# Antibody replacements at the surface of an autophagy-related protein

The target was an autophagy-related protein from *Euplotes crassus*: MEDYKSGPLATRKAASKKATDKFPSKIPIICQKSTSSVLPSLAKSKFLIPKSLEVLEFERLIRKRISLDEREAIFFLINGKIMPRKDSTMEQVYEKEKDEDGFLYVIYTEENFIG

The starting antibody Fv, numbered sequentially along each chain, was: VH: QVQLQESGPGLVKPSETLSLTCAVSGHSISSVPEYGWIRQPPGRGLEWIGSITDNGNSYTNPSLKSRATISVDTSKNQFSLKLNSVTAADTAVYYCAREGDYTIYLAYWGQGTLVTVSS VL: DIQLTQSPSFLSASVGDRVTIICRASQGIYKFLAWYQQKPGKAPKLLIYAASILQSGVPSRFSGSGSGTEFTLTISSLQPEDFATYYCQQSYSNIQTFGQGTKVEIK

Folding the sequences together gives this model.
Amino acid sequence: MEDYKSGPLATRKAASKKATDKFPSKIPIICQKSTSSVLPSLAKSKFLIPKSLEVLEFERLIRKRISLDEREAIFFLINGKIMPRKDSTMEQVYEKEKDEDGFLYVIYTEENFIG
Amino acid sequence: QVQLQESGPGLVKPSETLSLTCAVSGHSISSVPEYGWIRQPPGRGLEWIGSITDNGNSYTNPSLKSRATISVDTSKNQFSLKLNSVTAADTAVYYCAREGDYTIYLAYWGQGTLVTVSS
Amino acid sequence: DIQLTQSPSFLSASVGDRVTIICRASQGIYKFLAWYQQKPGKAPKLLIYAASILQSGVPSRFSGSGSGTEFTLTISSLQPEDFATYYCQQSYSNIQTFGQGTKVEIK
Repeated sequence: MEDYKSGPLATRKAASKKATDKFPSKIPIICQKSTSSVLPSLAKSKFLIPKSLEVLEFERLIRKRISLDEREAIFFLINGKIMPRKDSTMEQVYEKEKDEDGFLYVIYTEENFIG
Repeated sequence: QVQLQESGPGLVKPSETLSLTCAVSGHSISSVPEYGWIRQPPGRGLEWIGSITDNGNSYTNPSLKSRATISVDTSKNQFSLKLNSVTAADTAVYYCAREGDYTIYLAYWGQGTLVTVSS
Repeated sequence: DIQLTQSPSFLSASVGDRVTIICRASQGIYKFLAWYQQKPGKAPKLLIYAASILQSGVPSRFSGSGSGTEFTLTISSLQPEDFATYYCQQSYSNIQTFGQGTKVEIK
């Protein structure tokens, strides 16, 4: 898995700012598989998502990209540890949990860390 | 600029195989996760035929599952539909389509090609 | 399979009217519904996705709402170029389906 935080903060900030300046109604997201997960990897990790999209709808996008049906388990972790509410808007999650570089970092896994 | 173009025979005889190809331009076919085939009989509504992902996984309409095969040729930047054992009921305009960049909905469509099944 | 039923199947309205089209799903599909416009001889055009999000380049007179089993497409002030057939489509399931269509004629 590619480490998107390995580069200089200023470079990462410039990248996210370029995206949000060009598309102010959208949110820049980095979404990757948990390193311990057996789920399929995404072909692309960078996403530009409408602010009004709900977490559940973003989850369906990821399920489709990795060919999971609705019965197979998937869990999102924001910043590797926070499970977002499915009916929150992506804007709500982004404003609360975005990285200082301006990206929202999401990992997915088949394991429920609470259980 | 994203463009999709269907091609194939406009006339197919009953019991034969309908074969169509969708040429993709403006991007590499492997850079987008899903493409689909949709058809529309003359004067009727849209019917989803099936979809294929960049992983080669496919889903087809259960009413067509045994007859429809969708495949990808990344070297030619194309994806294809084969529909076996056609009848007059398979006469339709056939569209290829692709998902939007960050959505599960079909944002890009070809112009469509009429395929007539007739003796 | 998830069946989508549109109502009405046909309507006729005047320029400036508010037009409402309903799509009903045979089971809950949350907000995984899109609306398409198709003009005669043309491919469908995506208008609205995720039940309510307007596709880029689509006029603001189009709006969508709903969740679960009932969804609405609204055209707030019908224009002559809105003569078309409108389709809903669900993508909750990997087996996708379309509604039967609603033909809108301008008086």

All structures here were modelled, so read every effect on binding as a prediction, not a measurement.

## The two CDR3 loops

The first trial, VL S93T, was predicted to leave binding about the same as in the starting design, which remained the reference. The backbone of VL Ser93 had hydrogen-bonded to target Arg60, whereas threonine only grazed it. A bond from VH Asn57 to target Ser67 also disappeared, at no apparent cost.

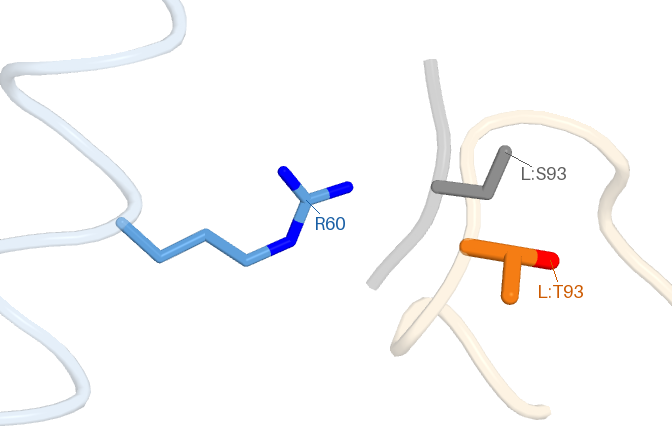
VL S93T beside target Arg60, with the old side chain in gray, the new one in orange and the target in blue. Here and below, any dashes link polar atoms that lie close in one sampled model; only those that persist from model to model count as bonds in the text.

VH Y102F was predicted to be harmless, but offered no gain and was set aside. Both rings rested against Phe47 and Leu48 in a target strand, suggesting that the tyrosine hydroxyl contributed little. Elsewhere, VL Ser91 lost its hydrogen bond to target Lys64.

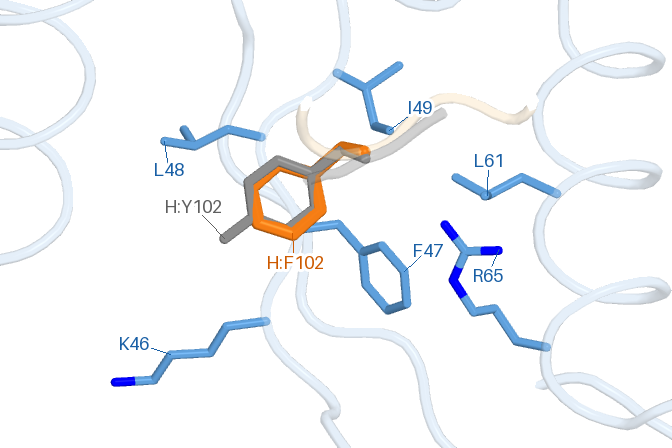
VH Y102F with target Phe47, Leu48 and their neighbors.

With VL Y92H, the modelled interaction hardly changed in strength, and the reference stood. Tyrosine had made a backbone hydrogen bond to target Arg60, while histidine leaned against target Glu70 instead, apparently an even trade.

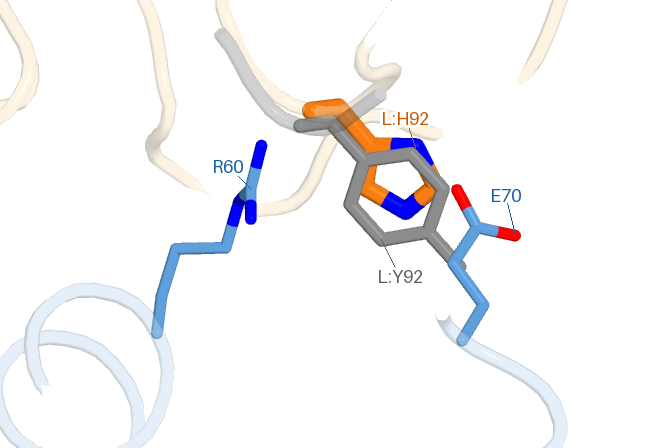
VL Y92H with target Arg60 and Glu70.

VL N94D was predicted neither to improve nor to impair binding, and was not kept. A hydrogen bond to target Arg60 became a salt bridge, but the new carboxylate also lay near the negative charge of target Glu70. Attraction and repulsion may have cancelled, although several contacts elsewhere shifted too.

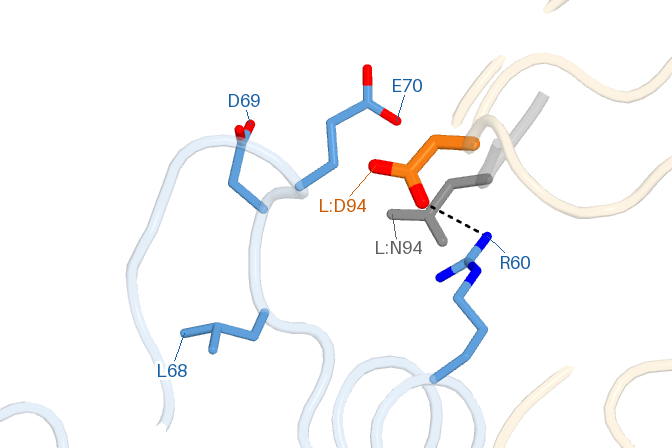
VL N94D with target Arg60, Leu68, Asp69 and Glu70.

## The VH loops beside target Arg65

VH T103S, in CDR3, was predicted to improve binding and became the reference. Both residues hydrogen-bonded to target Arg65 through the backbone, and VL Ser91 lost its bond to target Lys64, so the contacts did not explain the gain. Removing threonine's branch at the beta carbon may have let the loop settle more easily.

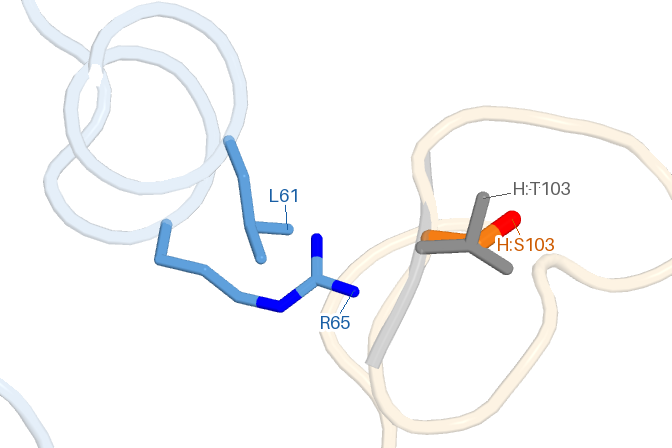
VH T103S with target Leu61 and Arg65.

The modelled interaction got stronger with VH V32G, in CDR1, and this replacement was carried forward. Valine had made no lasting target contact, and glycine only brushed target Arg65. The gains lay elsewhere: VH Glu34 packed against target Lys64, VH Ile104 met target Arg60, and VL Asn94 formed a backbone hydrogen bond to target Glu70. Beta-branched valine may have restricted the loop's shape, influencing the fit indirectly.

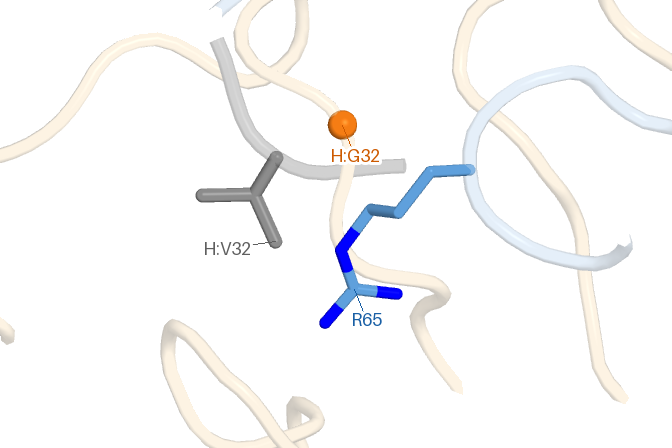
VH V32G near target Arg65, with the old binder laid onto the new pose.

A trial combining VH E34Q/Y102W with VL Y30G/I53W was predicted to impair binding severely and was discarded. The variant could not be placed reliably on the target, leaving only the old contacts as clues. VH Glu34 had formed a salt bridge with target Lys64, which neutral glutamine could not reproduce, and VL Tyr30 had covered target Leu56 with a ring that glycine lacked. The tryptophans might also have crowded target Phe47 and Leu48 at VH 102, or target Pro50 and Leu53 at VL 53. No single replacement could be blamed.

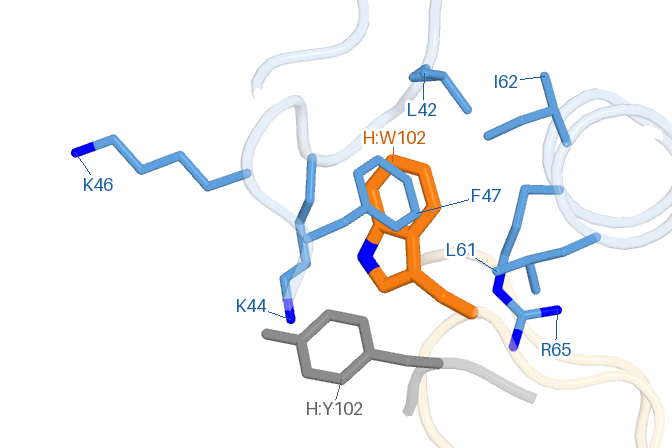
VH Y102W near target Lys44, Phe47, Leu61 and Arg65, with the variant laid onto the earlier design's pose.

VH G32D was predicted to diminish binding, so glycine stayed. Where glycine had scarcely reached target Arg65, aspartate added packing, a backbone hydrogen bond and a salt bridge. However, that arginine lost its packing with VH Pro33 and its bonds to the backbones of VH Gly100 and Asp101. The new charge may have drawn it out of a better arrangement, a loss that fresh contacts with target Glu57 and Ser52 did not offset.

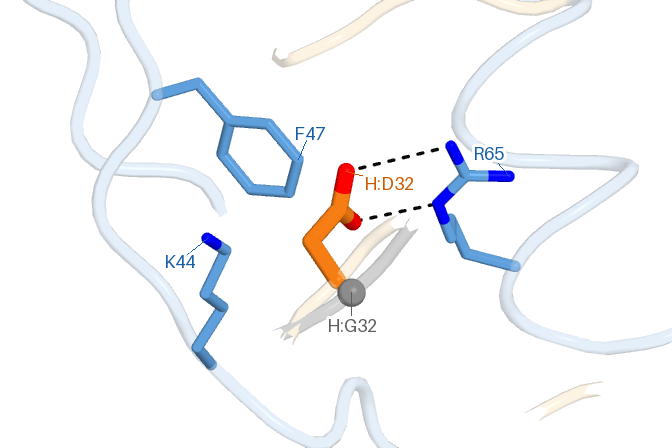
VH G32D with target Lys44, Phe47 and Arg65, the old binder laid onto the new pose.

## The target strand and Arg60

Together, VH N57R/Y102D and VL Y92K/S93T were predicted to boost binding, and all four entered the reference. VH Asp102 still packed against target Phe47, exchanged tyrosine's packing on target Leu48 for a hydrogen bond to its backbone, and formed a salt bridge with target Lys44. A carboxylate plausibly suited a site offering both a backbone amide and a positive charge.

In CDR2, VH Arg57 bonded to the backbone of target Ser67, which asparagine had only skimmed. VL Lys92 and Thr93 turned faint contacts with target Arg60 into backbone hydrogen bonds. VL Tyr30 also gained contacts with target Glu54 and Glu57, while a few others lapsed. The credit belonged to the set, since only VL S93T had been tried alone, with no clear effect on an earlier reference.

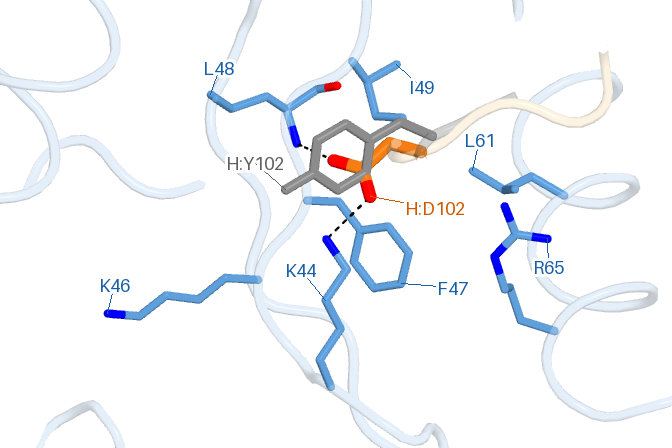
VH Y102D with target Lys44, Phe47, Leu48 and nearby residues.

VL S91N was predicted to make little difference to binding, and serine was retained. Both residues held target Arg60 through a backbone hydrogen bond, which probably explained the tolerance for a different side chain.

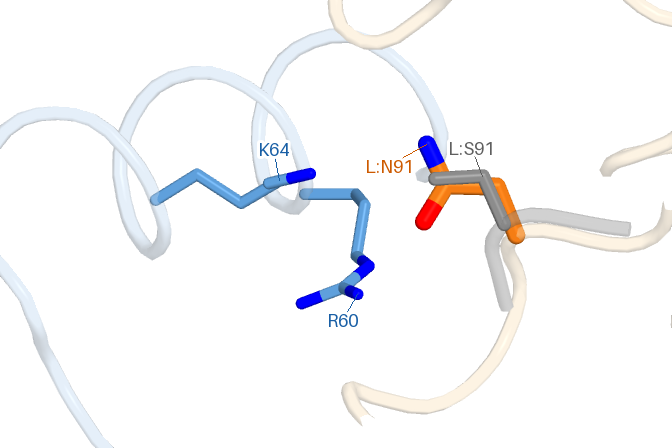
VL S91N with target Arg60 and Lys64.

## The target surface around Glu54 and Glu57

The modelled interaction got weaker when VH P33Y accompanied VL K31H/A50Y/K92S, and the reference was unchanged. The tyrosines made fuller contact than their predecessors, VH Tyr33 with target Arg65 and VL Tyr50 with target Leu53 and Glu57. VL His31 bonded to and packed against target Glu57, but gave up lysine's salt bridge to target Glu54. Target Arg60 also lost hydrogen bonds with VL positions 92 and 94. These polar losses may have outweighed the added packing and new VH bonds elsewhere, though no replacement was isolated.

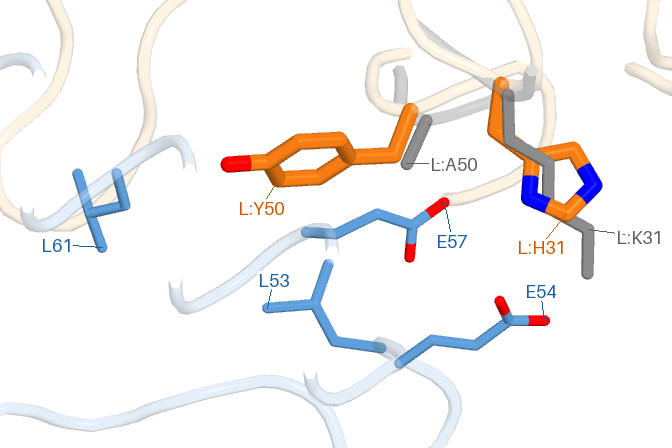
VL K31H/A50Y with target Leu53, Glu54, Glu57 and Leu61.

VH G100S with VL Y30I/Y49N/S91F was predicted to be harmful and was dropped. VL Ile30 kept contact with target Leu56 but lost tyrosine's hydrogen bond to target Glu54 and its packing against target Glu54 and Glu57. In the framework, VL Asn49 no longer reached target Pro50. VL Phe91 preserved the backbone bond to target Arg60, and VH Ser100 gained one to target Arg65. Removal of the two tyrosines was therefore a plausible, unproven cause.

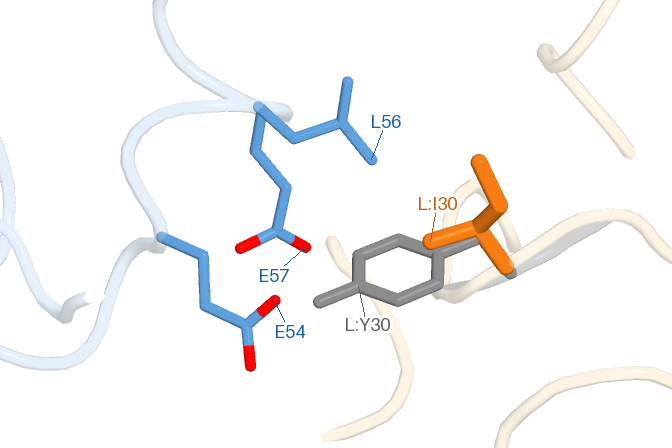
VL Y30I with target Glu54, Leu56 and Glu57.

## Along the target helix and beside Pro50

VH S103Y was predicted to be harmless without being helpful, so the reference kept serine. The backbone bond to target Arg65 survived, and additional bonds linked VH Thr53 to target Ser67 and VH Asp101 to target Arg65. Tolerance of so large a ring argued that serine's earlier advantage over threonine was not simply a matter of size.

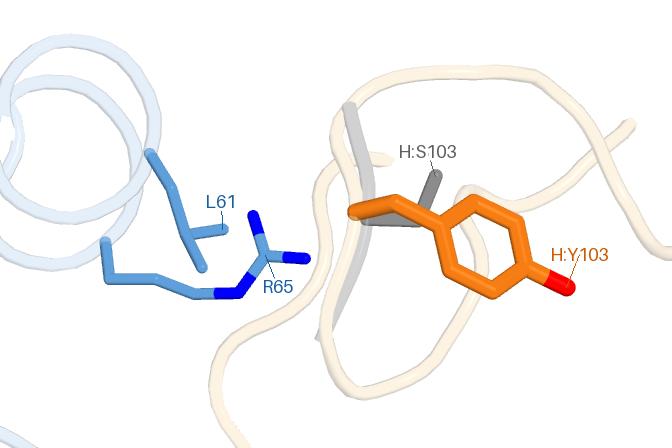
VH S103Y with target Leu61 and Arg65.

Predicted binding held roughly steady with VL I53V, a CDR2 replacement that was not adopted. Valine rested on target Pro50 as isoleucine had, so the shorter hydrophobic side chain appeared sufficient.

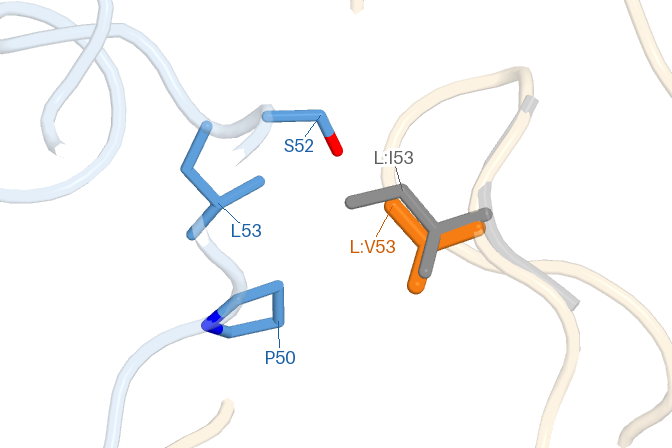
VL I53V with target Pro50, Ser52 and Leu53.

After VH G32N, the modelled interaction was about as strong as before, and glycine remained. Both residues made only glancing contact with target Ala43 and Arg65. Because asparagine resembles aspartate in shape, this hinted that aspartate's penalty had come from its charge, although the reference had changed between those trials.

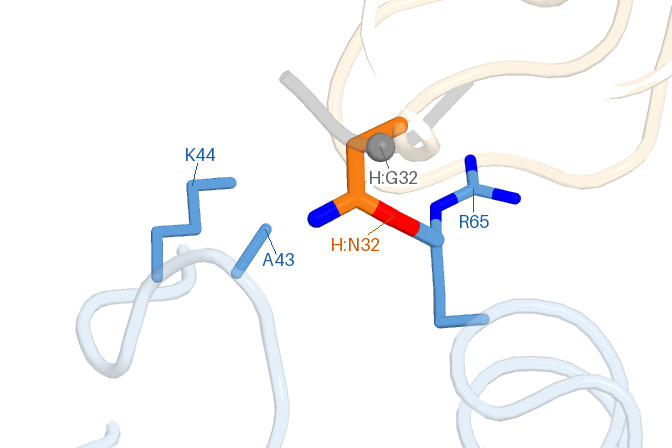
VH G32N with target Ala43, Lys44 and Arg65.

VH S103F was predicted to leave binding essentially unchanged and was not carried forward. Phenylalanine maintained the backbone bond to target Arg65, while VH Asp101 regained its own and VH Ile104 again met target Arg60. Like serine and tyrosine, it lacked a beta branch, consistent with the idea that loop shape mattered here.

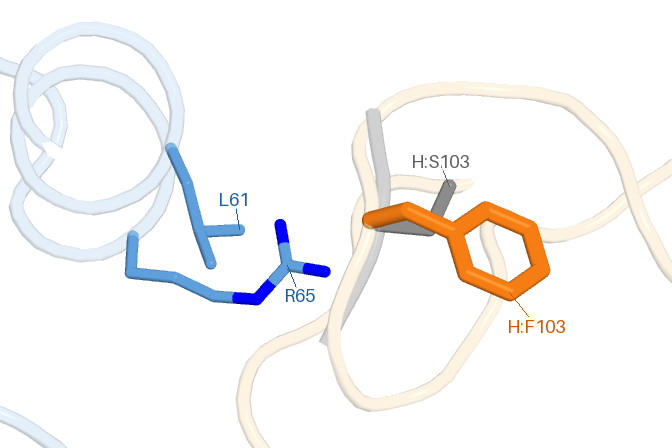
VH S103F with target Leu61 and Arg65.

Combining VH G32E/S103R with VL F32H/T93R was predicted to diminish binding greatly, and the reference stood. No dependable model of the complex emerged, so any explanation was tentative. The arginines replaced residues bonded to target Arg65 and Arg60, inviting repulsion between like charges. Histidine may have weakened the packing of VL Phe32 against target Glu57 and Arg60, and glutamate returned a negative charge to VH 32.

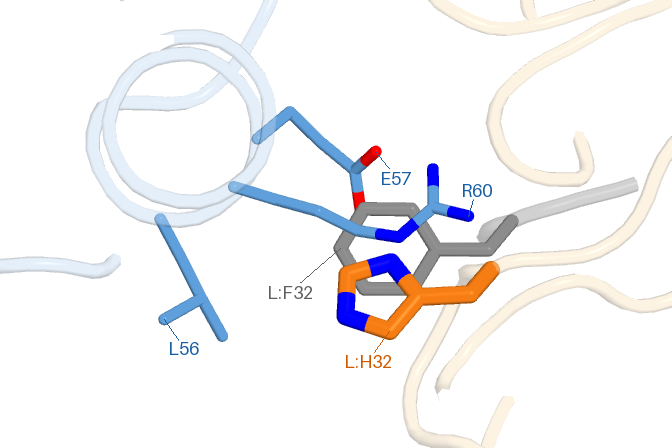
VL F32H with target Leu56, Glu57 and Arg60.

## The interface as a whole

The best design carried VH V32G/N57R/Y102D/T103S and VL Y92K/S93T. It was predicted to bind far better than the starting antibody, with a confidently modelled interface.

Its sequence was: VH: QVQLQESGPGLVKPSETLSLTCAVSGHSISSGPEYGWIRQPPGRGLEWIGSITDNGRSYTNPSLKSRATISVDTSKNQFSLKLNSVTAADTAVYYCAREGDDSIYLAYWGQGTLVTVSS VL: DIQLTQSPSFLSASVGDRVTIICRASQGIYKFLAWYQQKPGKAPKLLIYAASILQSGVPSRFSGSGSGTEFTLTISSLQPEDFATYYCQQSKTNIQTFGQGTKVEIK

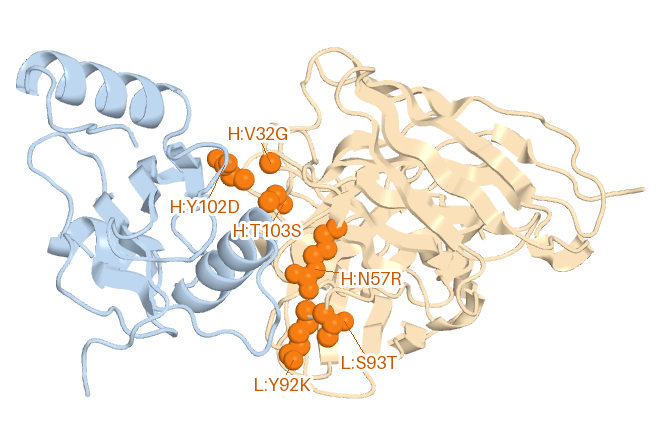
The whole final complex, with the target in pale blue, the binder in pale orange and side chains that differ from the start as orange spheres.

On VH, the predictions favored acidic side chains facing the target's basic residues: VH Glu34 with target Lys64, VH Glu99 with target Lys64 and Arg65, and VH Asp102 with target Lys44. Hydrophobic VH Ile104 lay against target Leu61 and Lys64, and long, polar VH Arg57 reached the backbone of target Ser67. Support for VH Asp102 and Arg57 came only from a combined trial, while VH Glu99 and Ile104 were never varied.

On VL, the favored design kept aromatic Tyr30 and Phe32 against the target helix, and positive Lys31 opposite target Glu54. VL Tyr49 and either isoleucine or valine at VL 53 covered target Pro50. VL residues 91 to 94 held target Arg60 largely through the backbone, and each tolerated a single replacement.

The predictions also favored glycine or asparagine at VH 32, and serine, tyrosine or phenylalanine at VH 103. They argued against valine or aspartate at VH 32 and threonine at VH 103. Less certainly, because these replacements came in groups, they argued against stripping the VL aromatic rings, removing the charges of VH Glu34 or VL Lys31, putting tryptophan at VH 102 or VL 53, and placing arginines directly beside target Arg60 and Arg65.